# Reading a Minibinder Interface on a DNA Repair Protein

The surface our binder covers combines helices, neighbouring loops and part of a sheet, with charged side chains lying beside nonpolar ones. It belongs to methylated-DNA--protein-cysteine methyltransferase from Sutterellaceae.

Target sequence: MSFTALYGEDPERSLWRMPAPWGSLILTECFGTLWQIEPDFTPCETPDAAPEVIARAFAVLEGYLTAPAPAAAHDVTRLFELPRLTNLPEFSRSVLRTLCETAPGTVLSYAEIAAKCGRPGAVAAVSRILASNPFPLLIPCHRAAAAGDIKRFDVTDPATFAPKTWLGQQEFSQIAAWLRLHELAFAA

The binder has 66 residues, with two helices joined by a loop.

Starting sequence: PSAFEEFLEDLAELVHYYIHRFERRARANARRGSGRWSISPEEFSEIVREFLEDLAEVIEEFLEAL

Here is the predicted structure of the unmutated complex.
């Protein structure tokens, strides 16, 4: 018996694609809100029309991919009002918000993130929270590193990017590296 | 925060993470297998075992903090 047979069809969701340098980003709309962002290597064209919540996310993501800048406070506030994030435990939201408050080109270890969130021993929890980040790019988990020695990372080496984030799978490590290089190009 | 409050936070985080694990596995299977979300008994058992291992660790940390 499959899991699907127990729960029926997946809830109503709509998938929307936007172009990205590596192919595309897939945005899931659910219950009228942004629910998930996932990278994909299949190229696409921008759709003619999309729900307002998706169109707004497209604009923010397109701006970031063109010229990364510190996240606007109002954009961060709106992001953390979404149902996908309001249903998370407070520590989980604190971890994700800490990343949103970093400047482009910043790299923090999981231990540094845990400490900044008031729980310096909670590295395993930080790792799990980042691995389930629903909004990569908007919540810049590519700025987190599992390795304790950040000084020795090579932005082009997949082993530097811990596999615990959605960008940590081998094929997506190239996207994480690209994002860090992209941010460094605009840090000057 | 108290040890009990941290335990409740850790438990809530663990539950959310493992719900995500089931969703991610089911979505990956749909991409491979013609569109329906599913999870095999073997995949289900694997994820549950990992959940129970993490849960035991969370409980142990709570008991040590008492």
């Amino acid at each position: 018996m499959s899991f699907t047979a127990l729960y029926g069809e997946d809830p109503e969701r709509s998938l929307w694609r936007m172009p990205a340098p590596w192919g595309s980003l897939i945005l899931t709309e659910c219950f009228g809100t942004l629910w998930q962002i996932e990278p994909d290597f299949t190229p696409c064209e921008t759709p003619d029309a999309a729900p307002e919540v998706i169109a707004r996310a497209f604009a923010v993501l397109e701006g970031y991919l063109t010229a990364p800048a510190p996240a606007a406070a109002h954009d961060v506030t709106r992001l953390f009002e979404l149902p996908r994030l309001t249903n998370l435990p407070e520590f989980s939201r604190s971890v994700l918000r800490t990343l949103c408050e970093t400047a482009p080109g910043t790299v923090l270890s999981y231990a540094e993130i845990a400490a900044k969130c008031g729980r310096p021993g909670a590295v395993a929890a930080v790792s799990r929270i980042l691995a389930s980040n629903p909004f990569p790019l908007l919540i810049p988990c590519h700025r987190a590193a599992a390795a304790g020695d950040i000084k020795r990372f090579d932005v082009t080496d997949p082993a530097t990017f811990a596999p615990k984030t959605w960008l940590g799978q081998q094929e997506f490590s190239q996207i994480a590296a690209w994002l860090r290089l992209h941010e460094l190009a605009f840090a000057a | 925060p108290s040890a009990f409050e941290e335990f409740l936070e850790d438990l809530a985080e663990l539950v959310h993470y493992y719900i995500h694990r089931f969703e991610r596995r089911a979505r990956a299977n749909a991409r491979r297998g013609s569109g329906r979300w599913s999870i095999s008994p073997e995949e289900f058992s694997e994820i549950v075992r990992e959940f129970l291992e993490d849960l035991a660790e969370v409980i142990e940390e709570f008991l040590e903090a008492l």

Every structure and binding outcome here is computed, and none has been measured at the bench. Each variant is made from the template, meaning the best design so far, and replacements are always in the binder.

## 1. W37Y

Problem: Binder loop residue W37 only grazes target T4. Would the W37Y variant lose grip?

Solution: No, its predicted grip tightens, and it becomes the template. Y37 brushes target F3, while binder E23 gains a salt bridge to target R13. The smaller ring may let the binder settle more comfortably.

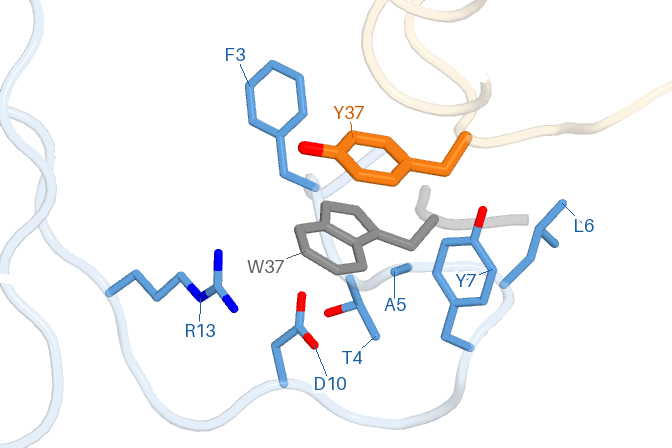
W37Y near target F3, T4 and R13, with the old side chain gray, the new one orange and target residues blue. Here and below, any dashes link polar atoms that lie close in one sampled model; the discussion ignores those that don't recur across predictions.

## 2. H16W and H20F

Problem: On the first helix, H16 rests against target L88, while H20 touches target S132 and hydrogen-bonds to the backbone of A131. Does H16W with H20F enhance affinity?

Solution: Yes, predicted affinity is greatly enhanced, and both are kept. W16 lies against target L88 and P89, and F20 against target S132 and P134. The binder shifts, its E23 trading target R13 for Y7 and R84, and its R27 moving clear of the like-charged R13. Larger, greasier rings probably suit this leucine and proline patch, though neither replacement can be credited alone.

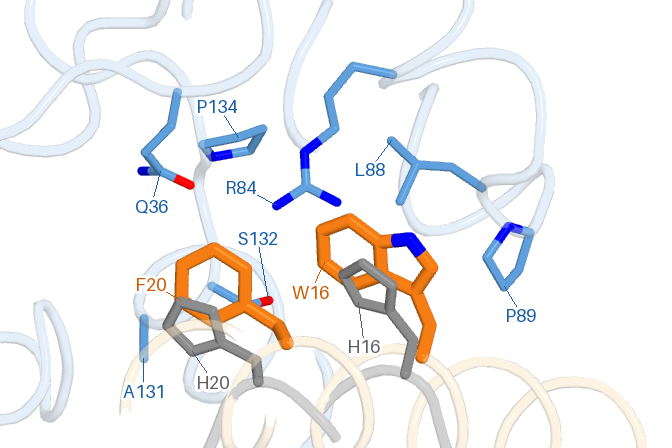
H16W and H20F near target L88, P89, S132 and P134.

## 3. Y17D

Problem: Y17, on the first helix, leans on target R128. Does Y17D improve binding, or is it a liability?

Solution: It's a severe predicted liability, and the template stands. No reliable bound arrangement emerges. Aspartate complements arginine's charge, but probably lacks the reach and broad face of the ring.

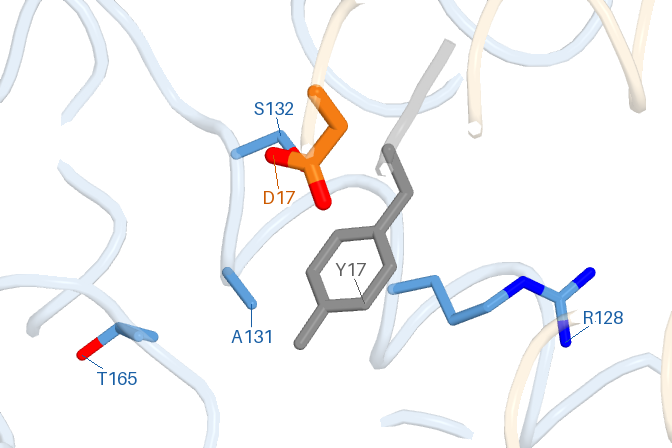
Y17D near target R128, A131 and S132.

## 4. E23G

Problem: First-helix E23 forms a salt bridge with target R84, and both touches and hydrogen-bonds to target Y7. What affinity change is expected for E23G?

Solution: A large decrease is expected, so E23 stays. The binder cannot be placed with confidence. Glycine removes the side chain and tends to destabilize helices, and either effect could contribute.

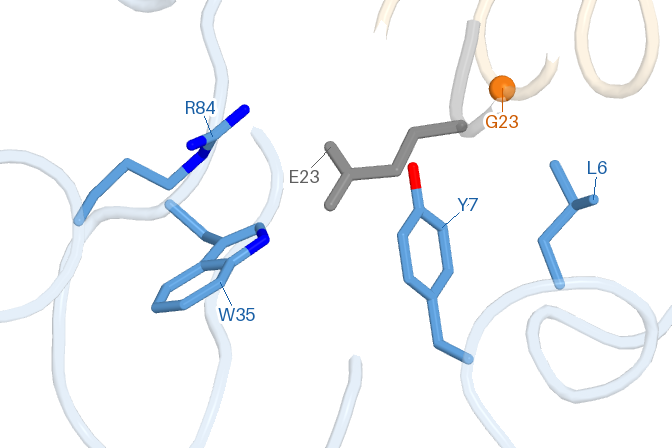
E23G near target Y7 and R84.

## 5. Y17R and F20W

Problem: Along the first helix, Y17 meets target R128, and F20 meets target S132 and P134. How should Y17R with F20W compare with the template?

Solution: Binding is predicted to be badly impaired, and both are dropped. No convincing complex forms. Arginine may repel target R128, or tryptophan may be too bulky; the pair leaves the cause open.

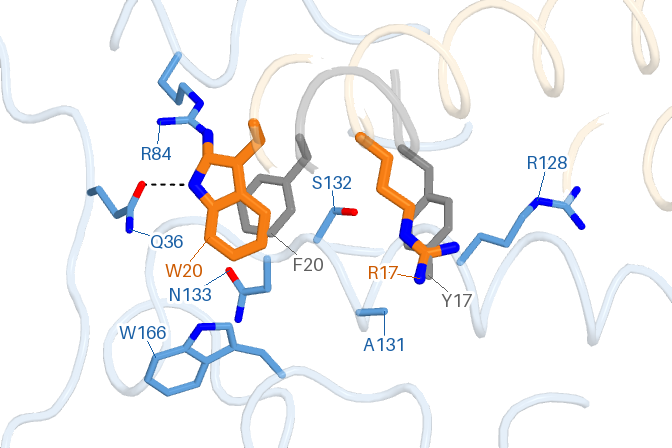
Y17R and F20W near target Q36, R128 and S132.

## 6. F44I

Problem: F44, on the second helix, sits against target M1. Would F44I loosen the binder's hold?

Solution: Yes, the modelled hold loosens, so F44 remains. I44 makes no lasting contact with the target. Although still hydrophobic, it is presumably too short to reach the methionine.

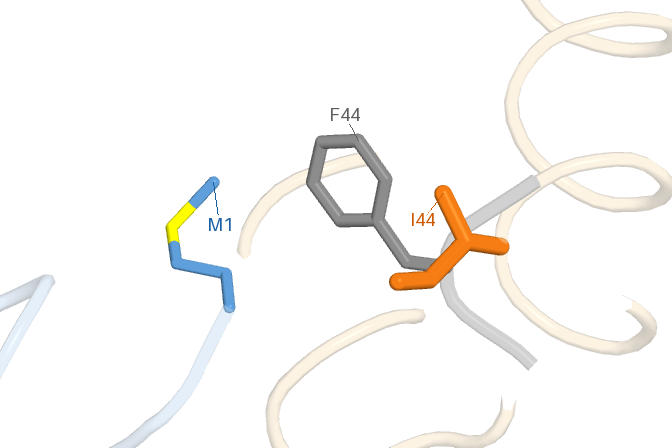
F44I near target M1.

## 7. A28Y

Problem: A28, late in the first helix, has no consistent partner on the target. Does A28Y show enhanced affinity?

Solution: Yes, computed affinity rises, and this variant becomes the template. Y28 reaches target T165, and binder R31 now rests on target I26. The larger side chain seems to extend the interface.

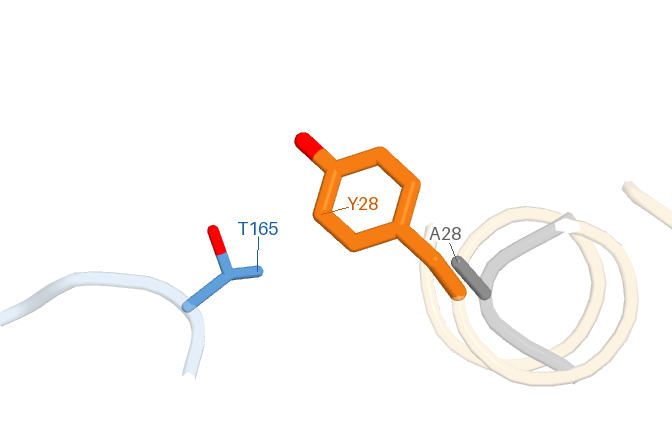
A28Y near target T165.

## 8. E6I, F22A and E53K

Problem: On the first helix, E6 skims target R119 and F22 contacts target M1; second-helix E53 has no steady partner. Do E6I, F22A and E53K together help or hinder?

Solution: They improve predicted binding, and all are carried forward. I6 still only skims target R119, and neither A22 nor K53 holds a target contact. Binder W16 gains a hydrogen bond to the backbone of target S132. Contacts at the replaced positions don't explain the improvement.

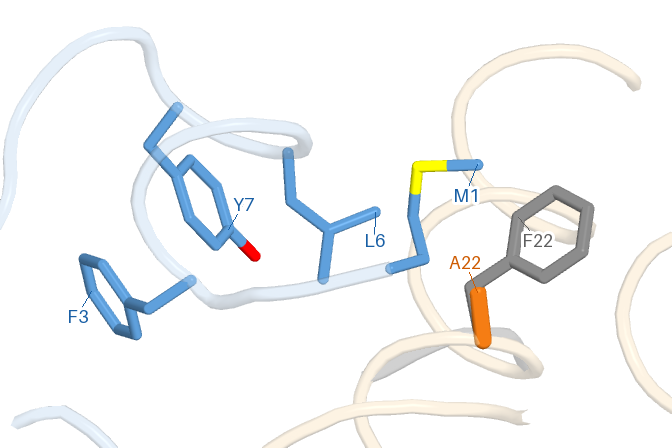
F22A near target M1, F3, L6 and Y7.

## 9. Y17M and F20L

Problem: First-helix Y17 lies on target R128, while F20 now nestles among target Q36, S132, N133 and P134. What should Y17M with F20L do to affinity?

Solution: The prediction is a steep decrease, and the template is unchanged. The binder finds no dependable position. Hydrophobicity alone seems insufficient, and at least one of these sites probably needs a flat ring.

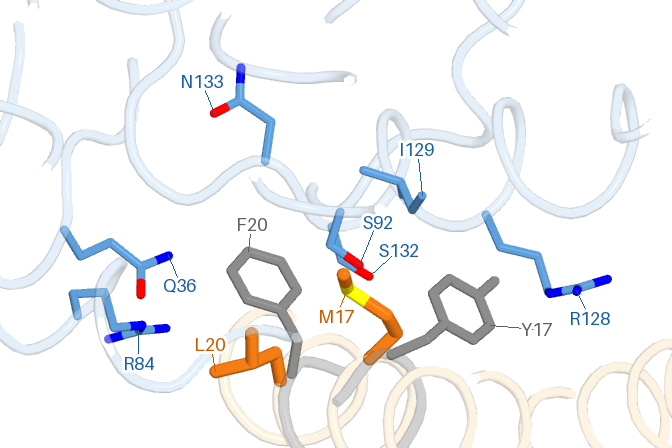
Y17M and F20L near target Q36, R128, S132 and N133.

## 10. R27E and Y37N

Problem: First-helix R27 hydrogen-bonds to target Q36 and pairs with target E38, but sits near the target's positive R84. Loop residue Y37 now rests on target F3 and R13. What outcome do you expect from R27E with Y37N?

Solution: Modelled binding is much impaired, so neither is kept. E27 pairs with target R13, while N37 merely brushes target S2 and F3. Binder R24 and D54 gain salt bridges to target E38 and R128, respectively, but W16 loses its contacts with target N87, S132 and P134. The new charge pairs apparently cannot repay the lost packing and hydrogen bonds.

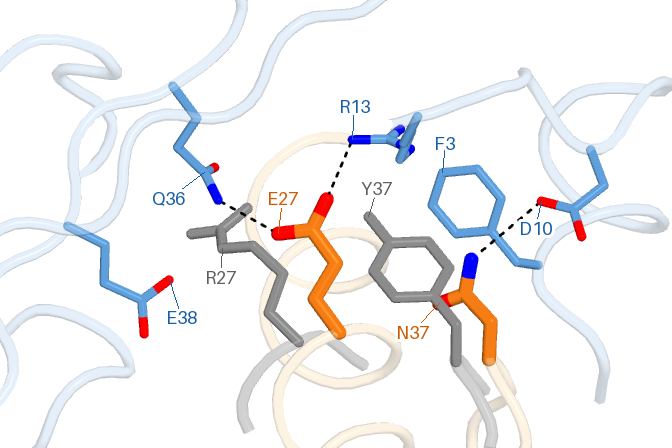
R27E and Y37N near target F3, R13, Q36 and E38.

## 11. Y17D

Problem: In the present template, first-helix Y17 still leans on target R128. Would Y17D lose grip in this setting?

Solution: Yes, predicted grip loosens drastically, and Y17 stays. Again there is no trustworthy bound structure, suggesting that the intervening gains cannot substitute for this tyrosine.

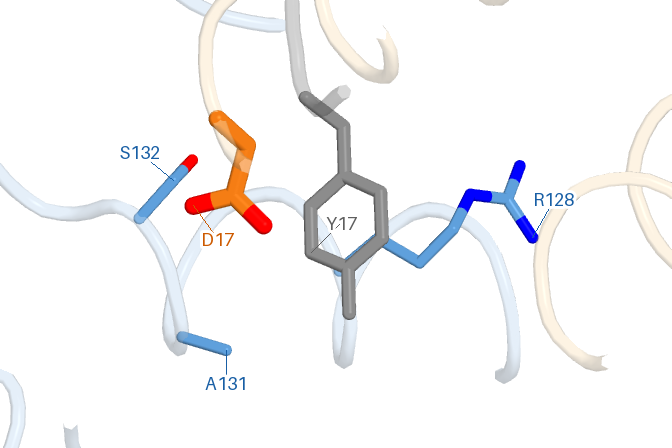
Y17D beside target R128, A131 and S132.

## 12. E9H

Problem: First-helix E9 fits against target P89, E90 and F91, hydrogen-bonding to the backbone of the latter two. Does E9H enhance affinity?

Solution: No, computed affinity is sharply diminished, and E9 is retained. H9 only grazes target P89 and E90, and binder W16 loses its hold on target S132 and P134. Glutamate probably caps the exposed backbone NH groups where a target helix begins, a job histidine does poorly.

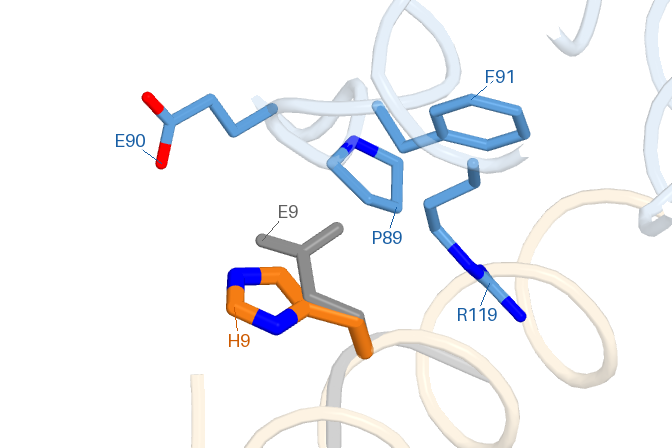
E9H near target P89, E90 and F91.

## 13. I6V and D10H

Problem: Early in the first helix, I6 lightly touches target R119, and D10 forms a salt bridge with it. Is I6V with D10H an improvement or a liability?

Solution: Neither; it's predicted to be about neutral, and the template stands. V6 has no steady contact, but H10 lies against target R119 and hydrogen-bonds to it. Binder E13 switches its salt bridge from target R128 to R119, and E9 loses its hydrogen bond to target E90. Gains and losses plausibly cancel.

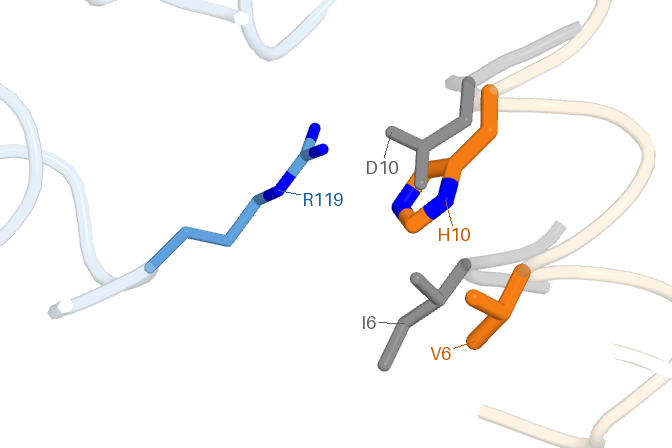
I6V and D10H near target R119.

## 14. D10P

Problem: The template keeps its salt bridge from first-helix D10 to target R119. What affinity change is expected for D10P?

Solution: A decrease is predicted, so D10 remains. P10 scarcely reaches target R119, and binder E13 swings toward that arginine, leaving target R128 and I129. Unlike aspartate or histidine, proline offers no polar side chain, and it may also distort the helix.

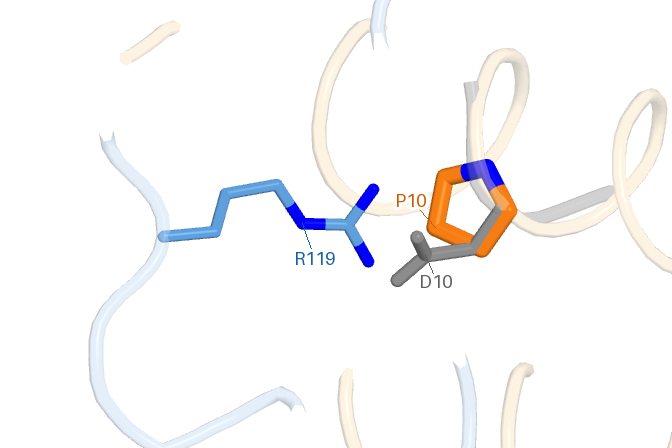
D10P near target R119.

## 15. E13V

Problem: First-helix E13 lies across target A125, R128 and I129, forming a salt bridge with the arginine. How should E13V fare against the template?

Solution: Predicted binding is comparable, and the replacement is not adopted. V13 touches only target I129, but binder D54 now pairs with target R128, E9 pairs with target R119, and Y17 reaches target A131. These gains may offset the lost salt bridge and some slippage at binder E9 and W16.

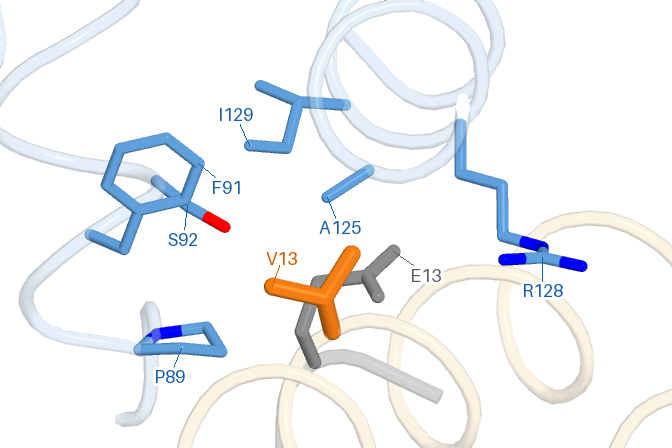
E13V near target A125, R128 and I129.

## 16. E13M, I39L and F44L

Problem: Binder E13 contacts target A125, R128 and I129, while loop residue I39 and second-helix F44 both touch target M1. Would E13M, I39L and F44L together weaken the grip?

Solution: Yes, the modelled grip weakens, and none is kept. M13 retains only target I129, and neither leucine holds target M1. Since E13V is tolerated and F44I is not, losing the M1 contacts is a plausible cause, though it is not isolated here.

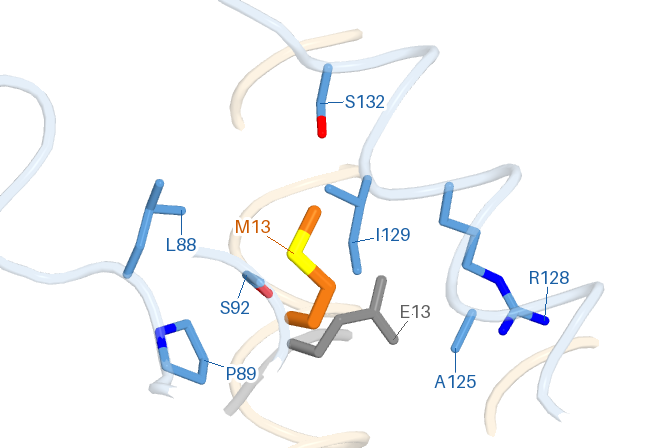
E13M near target A125, R128 and I129.

## 17. E13D and E23D

Problem: On the first helix, E13 pairs with target R128 and E23 with target R84. Does E13D with E23D show enhanced affinity?

Solution: No, predicted affinity falls greatly, and the template stands. No credible docking remains. Both charges survive, but aspartate is shorter and less suited to helices, so reach or helix stability may be responsible.

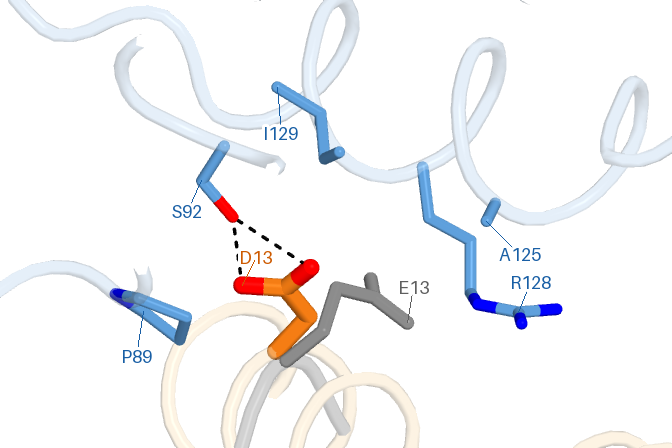
E13D near target A125, R128 and I129.

## What the target wants

The best design is variant 8, carrying E6I, H16W, H20F, F22A, A28Y, W37Y and E53K. It is predicted to bind far better than the start, with a confidently modelled interface.

Final sequence: PSAFEIFLEDLAELVWYYIFRAERRARYNARRGSGRYSISPEEFSEIVREFLKDLAEVIEEFLEAL

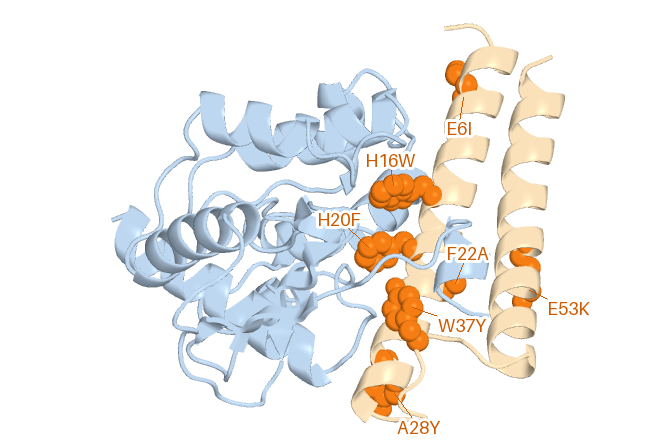
The final complex, with the target pale blue, the binder pale orange and side chains that differ from the start as orange spheres.

The predictions favor an aromatic centre on the binder's first helix: W16 by target L88 and P134, Y17 on target R128, and F20 by target S132 through P134. Glutamates flank it, with E9 meeting the backbone of target E90 and F91, and E23 reaching target R84. Farther out, the models favor tyrosines at binder positions 28 and 37, and phenylalanine at 44 against target M1. Binder R27, beside target Q36 and E38, also looks worth keeping, though it is never changed alone.

Binder position 10 appears to accept another polar partner for target R119, and position 13 tolerates valine. The predictions argue against stripping out the central rings, shortening side chains that reach the target from positions 23 and 44, and placing proline at 10 or histidine at 9. They also caution against trading a well-seated ring for a charge merely because the opposite charge lies nearby.